# Minibinder mutations against an Actinomycetota sigma factor

A tyrosine flanked by small hydrophobic side chains marked the helical site studied here, on an RNA polymerase sigma factor from Actinomycetota. Every structure and binding outcome below was computed, and none was measured.

Target sequence: MPPLRRLDPDRVAEHLPRLYRAARAWTRSREEAEDLVQETYARVLARPRLLRNEDELGYLLRSLRNTLISQRRAQSRRPVTTELVDEATVGTRASDDPAQAVEIHQVYAAISQLPDEFKDALVAVDIAGLSYPEAARSLGVPEGTLTSRLFRARDRVARLLSD

Starting minibinder, 84 residues: MSYEEIKKLYRDSFKELRKKHPDVDSQLILAYAYLAVKFELRNGSLDYLDKFNPEKYGFPKSWSEDKEKVREALREFLKLLRKR

Predicted starting complex, target first:
């Protein structure tokens, strides 16, 4: 049996860029992505976390997704009026290359149009950088299901970007 | 600290840094606000704020001026929290 490991609070910050990008891909505004990351990290830090045969990033991504589901469930109890276009769909000003910032924005916009199951697969692998086994574990699906969803997600994004 | 206390500290730290530097990328604000939480949880020294290097975590080098601004804002915020 692999030994239990504690989630290392020092390493939690190392995963923040990947988790924030995942949050941006899953939400509709910068504010929503910021709130999602903050709540996820507060939940994770509130008590010691033990990992068994889990990657830290995979655990954090699952925590982020679970927090998102909880927020969506609470939000469905009132009218949904979403800003589909705001500064949150624009890349950050911190890009060294303005053209690269525009390209990244277009990718996230395409990802936001995917059905949830395809979006989750693409976010776990291509945005967060999990291996296929790690992504399958993180999302709770068989590897074959993950692979199929990922292929279809990539194909749909490629078609959207060729527009 | 309880979950509610951690959540409030992270949110308050984030809001303070974002208010002072609204143009800085959310990733930097979130990272430095996280350091505030870690600082309070460990009763830490302000010295380790200088040791945090965003480039090690994949942040662009071009954000070095923004890093300095956010770090200074965080230092002032933490001093105020400790003087209450």
């Amino acid at each position: 049996m692999p030994p239990l490991r504690r989630l290392d609070p020092d390493r939690v910050a190392e995963h923040l860029p990947r988790l924030y990008r995942a949050a941006r891909a899953w939400t509709r505004s910068r504010e929503e992505a910021e709130d999602l990351v903050q709540e996820t990290y507060a939940r994770v830090l509130a008590r010691p976390r033990l990992l068994r045969n889990e990657d830290e990033l995979g655990y954090l991504l699952r925590s982020l997704r679970n927090t998102l589901i909880s927020q969506r469930r609470a939000q469905s109890r009132r009218p949904v009026t979403t800003e589909l276009v705001d500064e949150a769909t624009v890349g950050t000003r911190a890009s060294d290359d303005p053209a690269q910032a525009v390209e990244i924005h277009q990718v996230y916009a395409a990802i936001s149009q995917l059905p949830d199951e395809f979006k989750d697969a693409l976010v776990a692998v291509d945005i967060a950088g999990l291996s296929y086994p790690e992504a399958a574990r993180s999302l709770g699906v068989p590897e074959g299901t993950l692979t199929s969803r990922l292929f279809r997600a990539r194909d749909r994004v490629a078609r959207l970007l060729s527009d | 600290m309880s979950y509610e206390e951690i959540k409030k500290l992270y949110r308050d730290s984030f809001k303070e840094l974002r208010k002072k530097h609204p143009d800085v990328d959310s990733q930097l604000i979130l990272a430095y606000a996280y350091l505030a939480v870690k600082f309070e949880l460990r009763n830490g020294s302000l010295d380790y704020l200088d040791k945090f290097n965003p480039e090690k975590y994949g942040f662009p080098k071009s954000w070095s001026e923004d890093k300095e601004k956010v770090r200074e804002a965080l230092r002032e915020f933490l001093k105020l929290l400790r003087k209450r």

That tyrosine, target Y41, lay against binder Y10 and Y34. The binder's first two helices covered most of the site, which also held the target's acidic D10, E14, E34, D35 and E39. In each step, a script applied mutations to the working design, the best binder up to that point.

## Step 1: R11K+L30D

The predicted result for R11K+L30D was a large loss of binding relative to the starting design. Binder R11 had only grazed target Q38, whereas binder L30 had nestled among target L16, Y20, V37 and Q38. The variant could not be placed reliably, probably because aspartate put a charge into this largely hydrophobic patch.

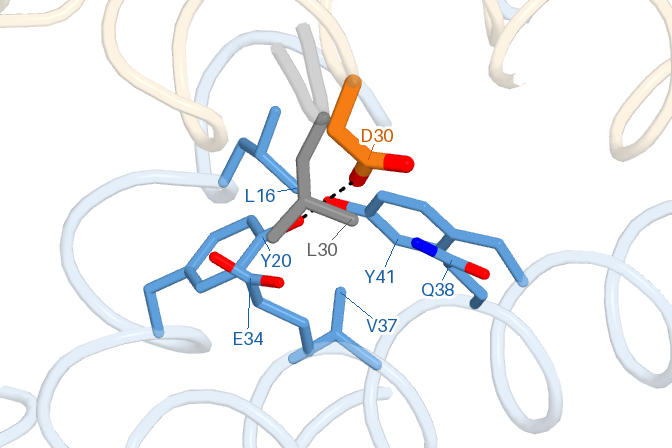
L30D beside target L16, Y20, V37 and Q38, with the old side chain in gray, the new one in orange and target residues in blue. In every panel, a dashed line is a polar contact in that particular model; the discussion ignores those that don't recur across predictions.

## Step 2: R11K+F39Y+L41K+L78M

Carrying R11K+F39Y+L41K+L78M, the binder was predicted to bind better, and it became the working design. Binder K11 formed a salt bridge with target D35. Binder Y39, with a hydroxyl that phenylalanine lacked, gained a hydrogen bond to target D10. Binder K41 brushed target L45, and M78 stayed off the interface. The new polar contacts plausibly helped, though no mutation was tested alone.

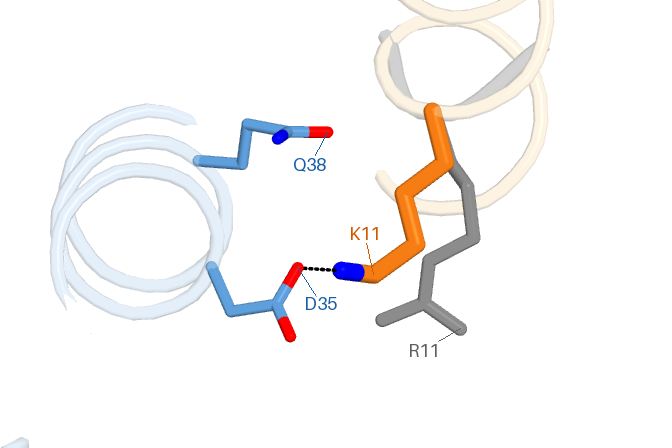
R11K with target D35 and Q38.

## Step 3: L17A+D23E+K79E

Modelled with the target, L17A+D23E+K79E appeared a much weaker binder than the working design. Binder D23 had skimmed target R93, and none of the new residues held a contact. Elsewhere, binder K11 lost its salt bridge and Y10 left target Y41. The cause was unclear, but may have been an indirect shift in the binder's helices.

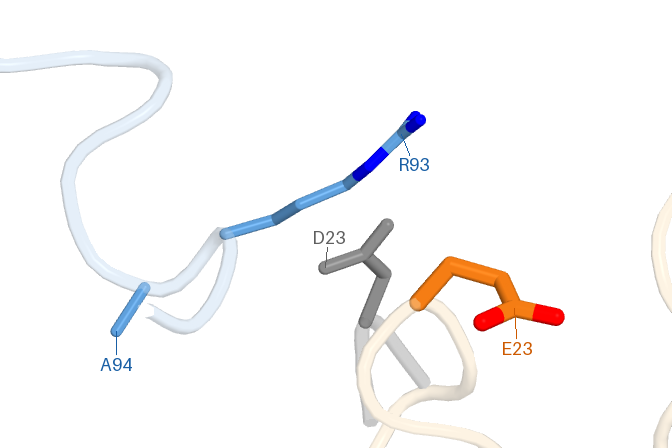
D23E with target R93 and A94.

## Step 4: K38A+Y48E+S64G

For K38A+Y48E+S64G, computed binding fell far below that of the working design. Binder K38 had lain against target P9 and L45 and formed a salt bridge with D10; alanine reached only P9. Binder Y48's faint touch on target D10 vanished, as did binder Y34's hydrogen bond to the target P9 backbone. Binder G64 made no contact, although glycine can destabilize a helix.

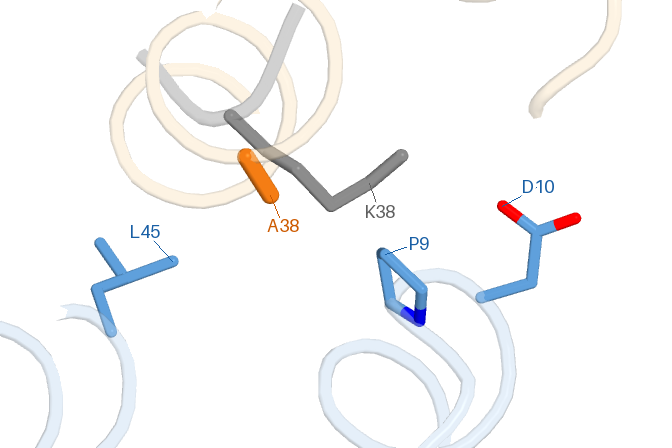
K38A with target P9, D10 and L45.

## Step 5: I6M+D23E+L35A+Y48N

With I6M+D23E+L35A+Y48N, the binder was expected to bind far worse, and no dependable complex emerged. Binder I6 had fitted against target A42, L45 and A46, and binder L35 against target A13, while the other two positions were peripheral. Flexible methionine and short alanine may have filled those hydrophobic spots less well.

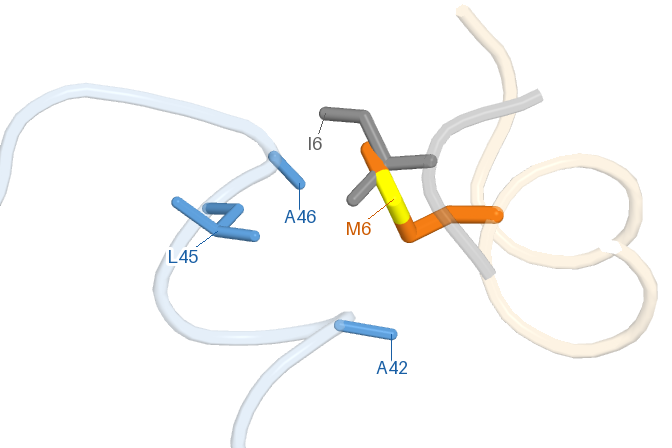
I6M with target A42, L45 and A46.

## Step 6: I6Y+D23V+F52W+F59L

The I6Y+D23V+F52W+F59L variant modelled as a much weaker binder, with no trustworthy placement. Tyrosine may have been too bulky for the spot beside target A42 and A46. Binder F52 and F59 had rested on target A13 and P17 respectively, so resizing them could also have hurt.

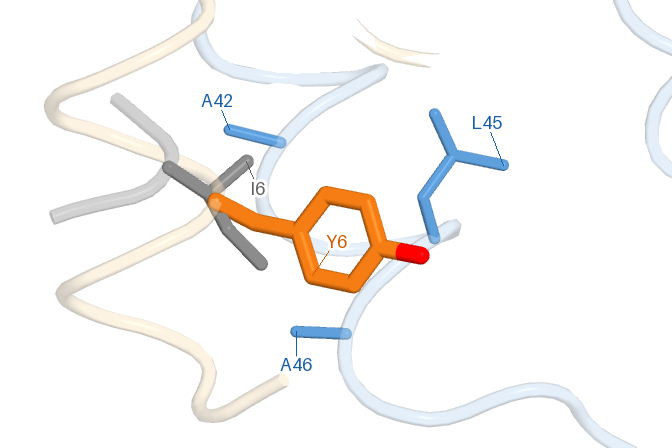
I6Y with target A42, L45 and A46.

## Step 7: K38A+K79E

The prediction for K38A+K79E was a large loss against the working design. Binder A38 again kept only target P9, and binder Y34 again lost its backbone hydrogen bond. Binder E79 did not contact the target, but K79E had also featured in step 3, so either mutation could have been responsible.

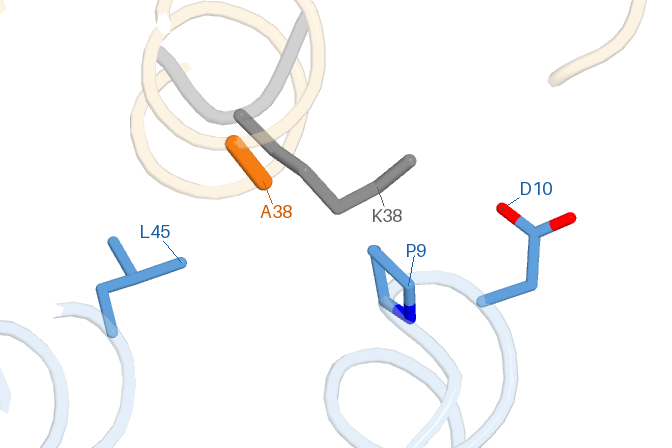
K38A with target P9, D10 and L45.

## Step 8: Y34F+K38A+Y48E

Carrying Y34F+K38A+Y48E, the binder showed better predicted binding and replaced the working design. Binder F34 gave up the hydrogen bond and its contact with target A13, but stayed against target P9, V12, Y41 and L45. Binder A38 now reached both target P9 and L45, and E48 made no contact.

This variant differed from step 4 only in having F34 and retaining S64. One reading was that K38A left the binder's Y34 hydroxyl without a partner, a cost that phenylalanine avoided. The salt bridge from binder K38 was evidently dispensable in this setting.

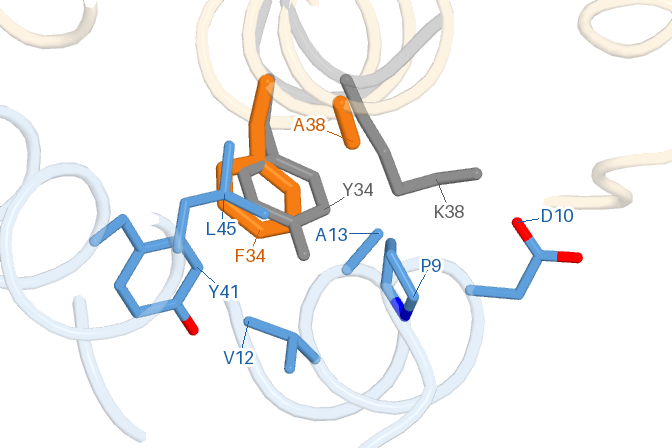
Y34F+K38A with target P9, D10, V12, A13, Y41 and L45.

## Step 9: K11L+F14L+L30I+F59E

In the model, K11L+F14L+L30I+F59E seemed a far weaker binder than the new working design, and its position was uncertain. Binder L11 could not form a salt bridge with target D35. Binder F14 had covered target E34 and Q38, and binder F59 target L16 and P17, a poor setting for glutamate. Isoleucine's different branching may also have disturbed the fit at binder position 30.

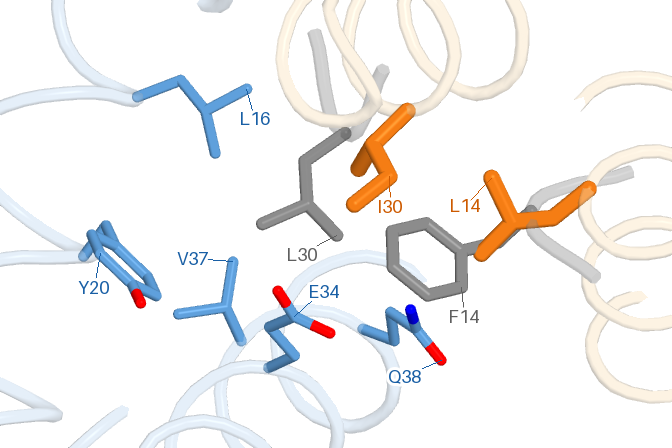
L30I+F14L with target L16, Y20, E34, V37 and Q38.

## Step 10: Y3H+S26N

Predicted binding for Y3H+S26N dropped sharply, leaving no credible complex. Binder Y3 had hydrogen-bonded to target E39 while lying across A42, R43 and A46. Binder S26 had hydrogen-bonded to target E34 beside Y20. Histidine may have been too short, or asparagine too large, to preserve these contacts.

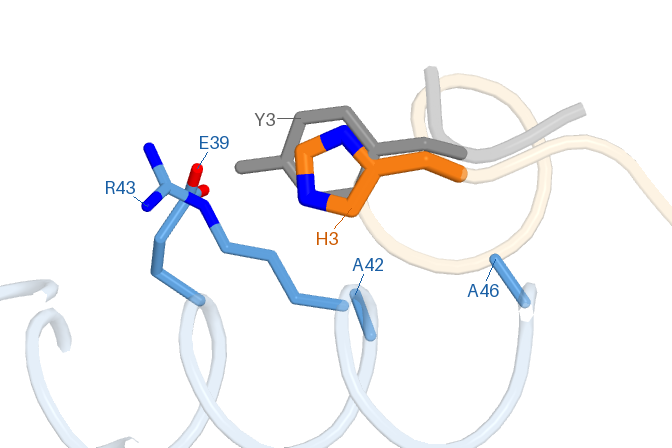
Y3H with target E39, A42, R43 and A46.

## Step 11: K11R+L17V+Q27E+F34G

Bearing K11R+L17V+Q27E+F34G, the binder was predicted to bind much worse and found no reliable position. Glycine removed the binder ring that had met target P9, V12, Y41 and L45, a likely cause. Q27E also added charge beside target L16 and Y20, and K11R restored an arginine that had not bridged to target D35.

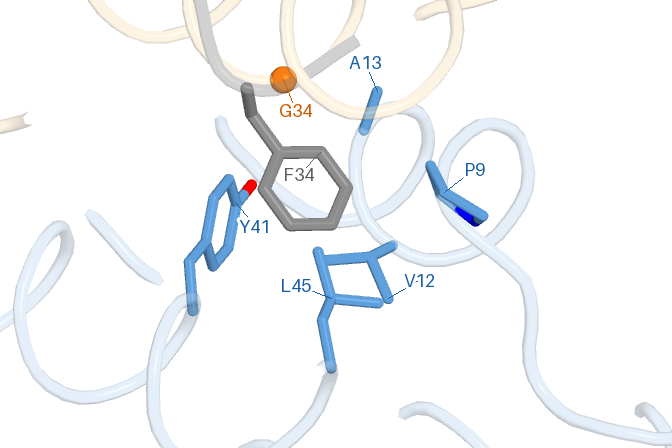
F34G with target P9, V12, A13, Y41 and L45.

## Step 12: K7M+Y10F+Y57D

As modelled, K7M+Y10F+Y57D looked a far weaker binder, without a convincing placement. Binder K7 had touched target A42, and binder Y10 target Q38. Binder Y57 had leaned on and hydrogen-bonded to target E14, so aspartate there may have introduced repulsion between two acids.

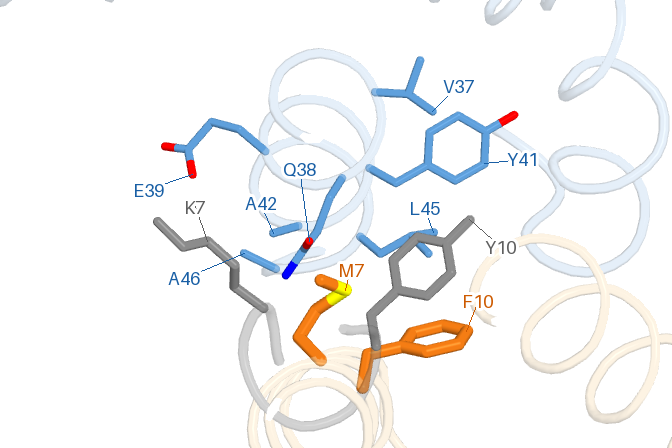
Y10F+K7M with target Q38, E39, Y41 and A42.

## Step 13: L35F+F59Y

The computed outcome for L35F+F59Y was a large loss. Binder L35 had contacted target P9, D10 and A13, but phenylalanine only brushed D10. Binder Y59 kept target P17 and lost L16. Binder Y39's hydrogen bond also disappeared, suggesting that the larger side chains pushed the surfaces apart.

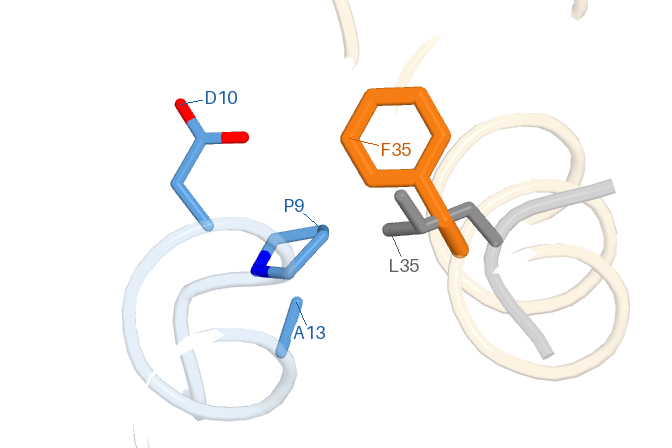
L35F with target P9, D10 and A13.

## Step 14: D23E+V24I+Q27E+F34Y

With D23E+V24I+Q27E+F34Y, the binder was expected to bind far worse, and the complex was uncertain. Binder positions 23 and 24 had made no lasting contact. F34Y recreated the Y34 and A38 pairing of steps 4 and 7, consistent with an unsatisfied hydroxyl, although Q27E beside target L16 and Y20 could also have contributed.

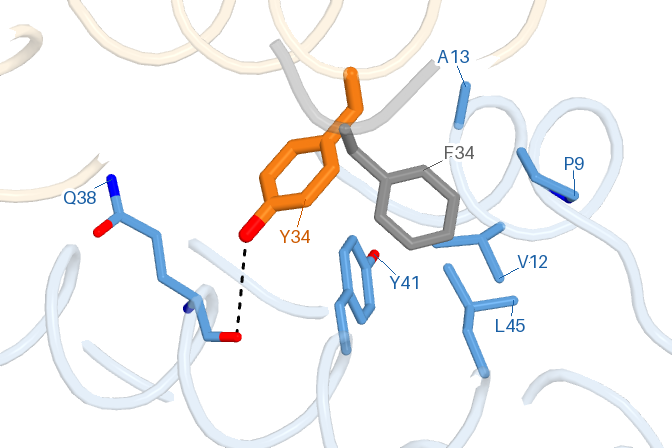
F34Y with target P9, V12, A13, Y41 and L45.

## Step 15: K56N+W63F

Modelled in complex, K56N+W63F appeared a stronger binder and became the working design. Neither binder position held a target contact before or after. Binder K11 gained a hydrogen bond to target Q38, but the contacts did not show how these mutations brought about the improvement.

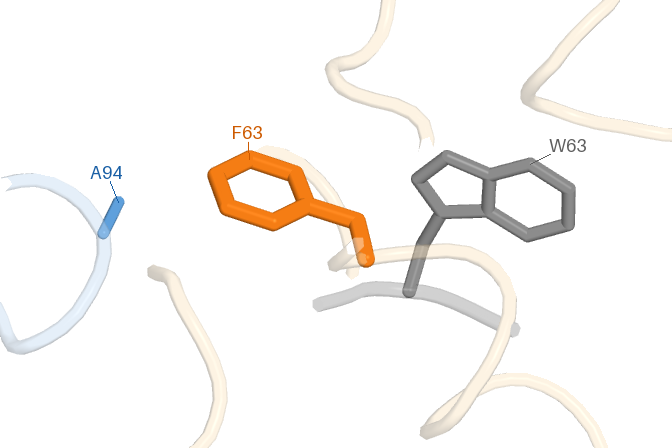
W63F with target A94.

## Step 16: A31G+K41R

For A31G+K41R, predicted binding was far below that of the working design. Binder A31 had lightly touched target A13 and L16, and glycine retained only L16. Binder R41 traded lysine's packing on target L45 for a hydrogen bond to its backbone. Binder K11 lost its hydrogen bond and Q27 left target L16, perhaps because glycine loosened the second helix.

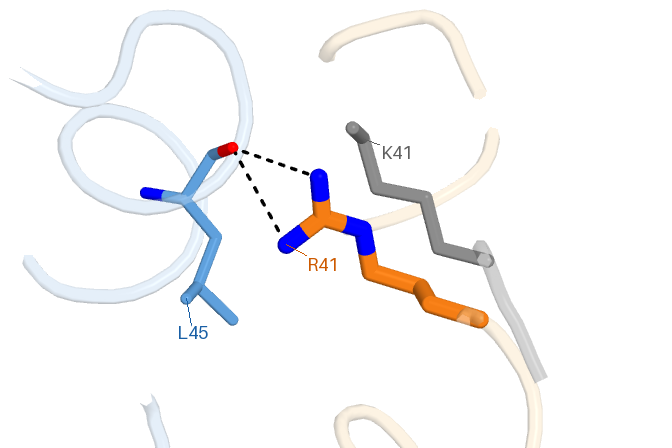
K41R with target L45.

## What the target wants

The best design came from step 15 and carried R11K+Y34F+K38A+F39Y+L41K+Y48E+K56N+W63F+L78M. It was predicted to bind far better than the start, with a confidently modelled interface.

Final sequence: MSYEEIKKLYKDSFKELRKKHPDVDSQLILAYAFLAVAYEKRNGSLDELDKFNPENYGFPKSFSEDKEKVREALREFMKLLRKR

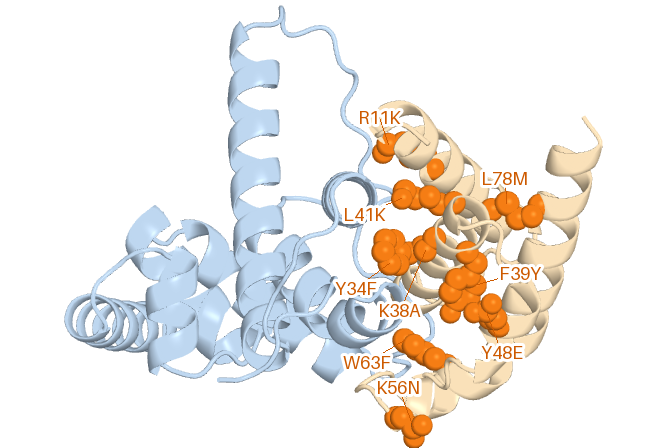
The final complex, with the target in pale blue, the binder in pale orange and side chains that differ from the start as orange spheres.

The predictions favored closely fitted hydrophobic side chains at the center, though mutations always came in groups, so individual preferences remained inferences. Binder L30 suited target L16, Y20 and V37, and binder I6 suited target A42, L45 and A46. Binder F34 paired with a small A38 covered the patch from target P9 to Y41 and L45. Binder F14, L35 and F59 extended the packing.

Around that center, the models favored partners for the target's acids: binder K11 for target D35, binder R18 and S26 for target E34, and binder tyrosines Y3, Y39 and Y57 for target E39, D10 and E14 respectively.

The predictions disfavored variants with acids at binder positions 27, 30, 57 or 59, larger rings at 6 or 35, glycine within helices, or Y34 combined with A38. Positions away from the interface also called for care, since changes there accompanied both predicted gains and large predicted losses.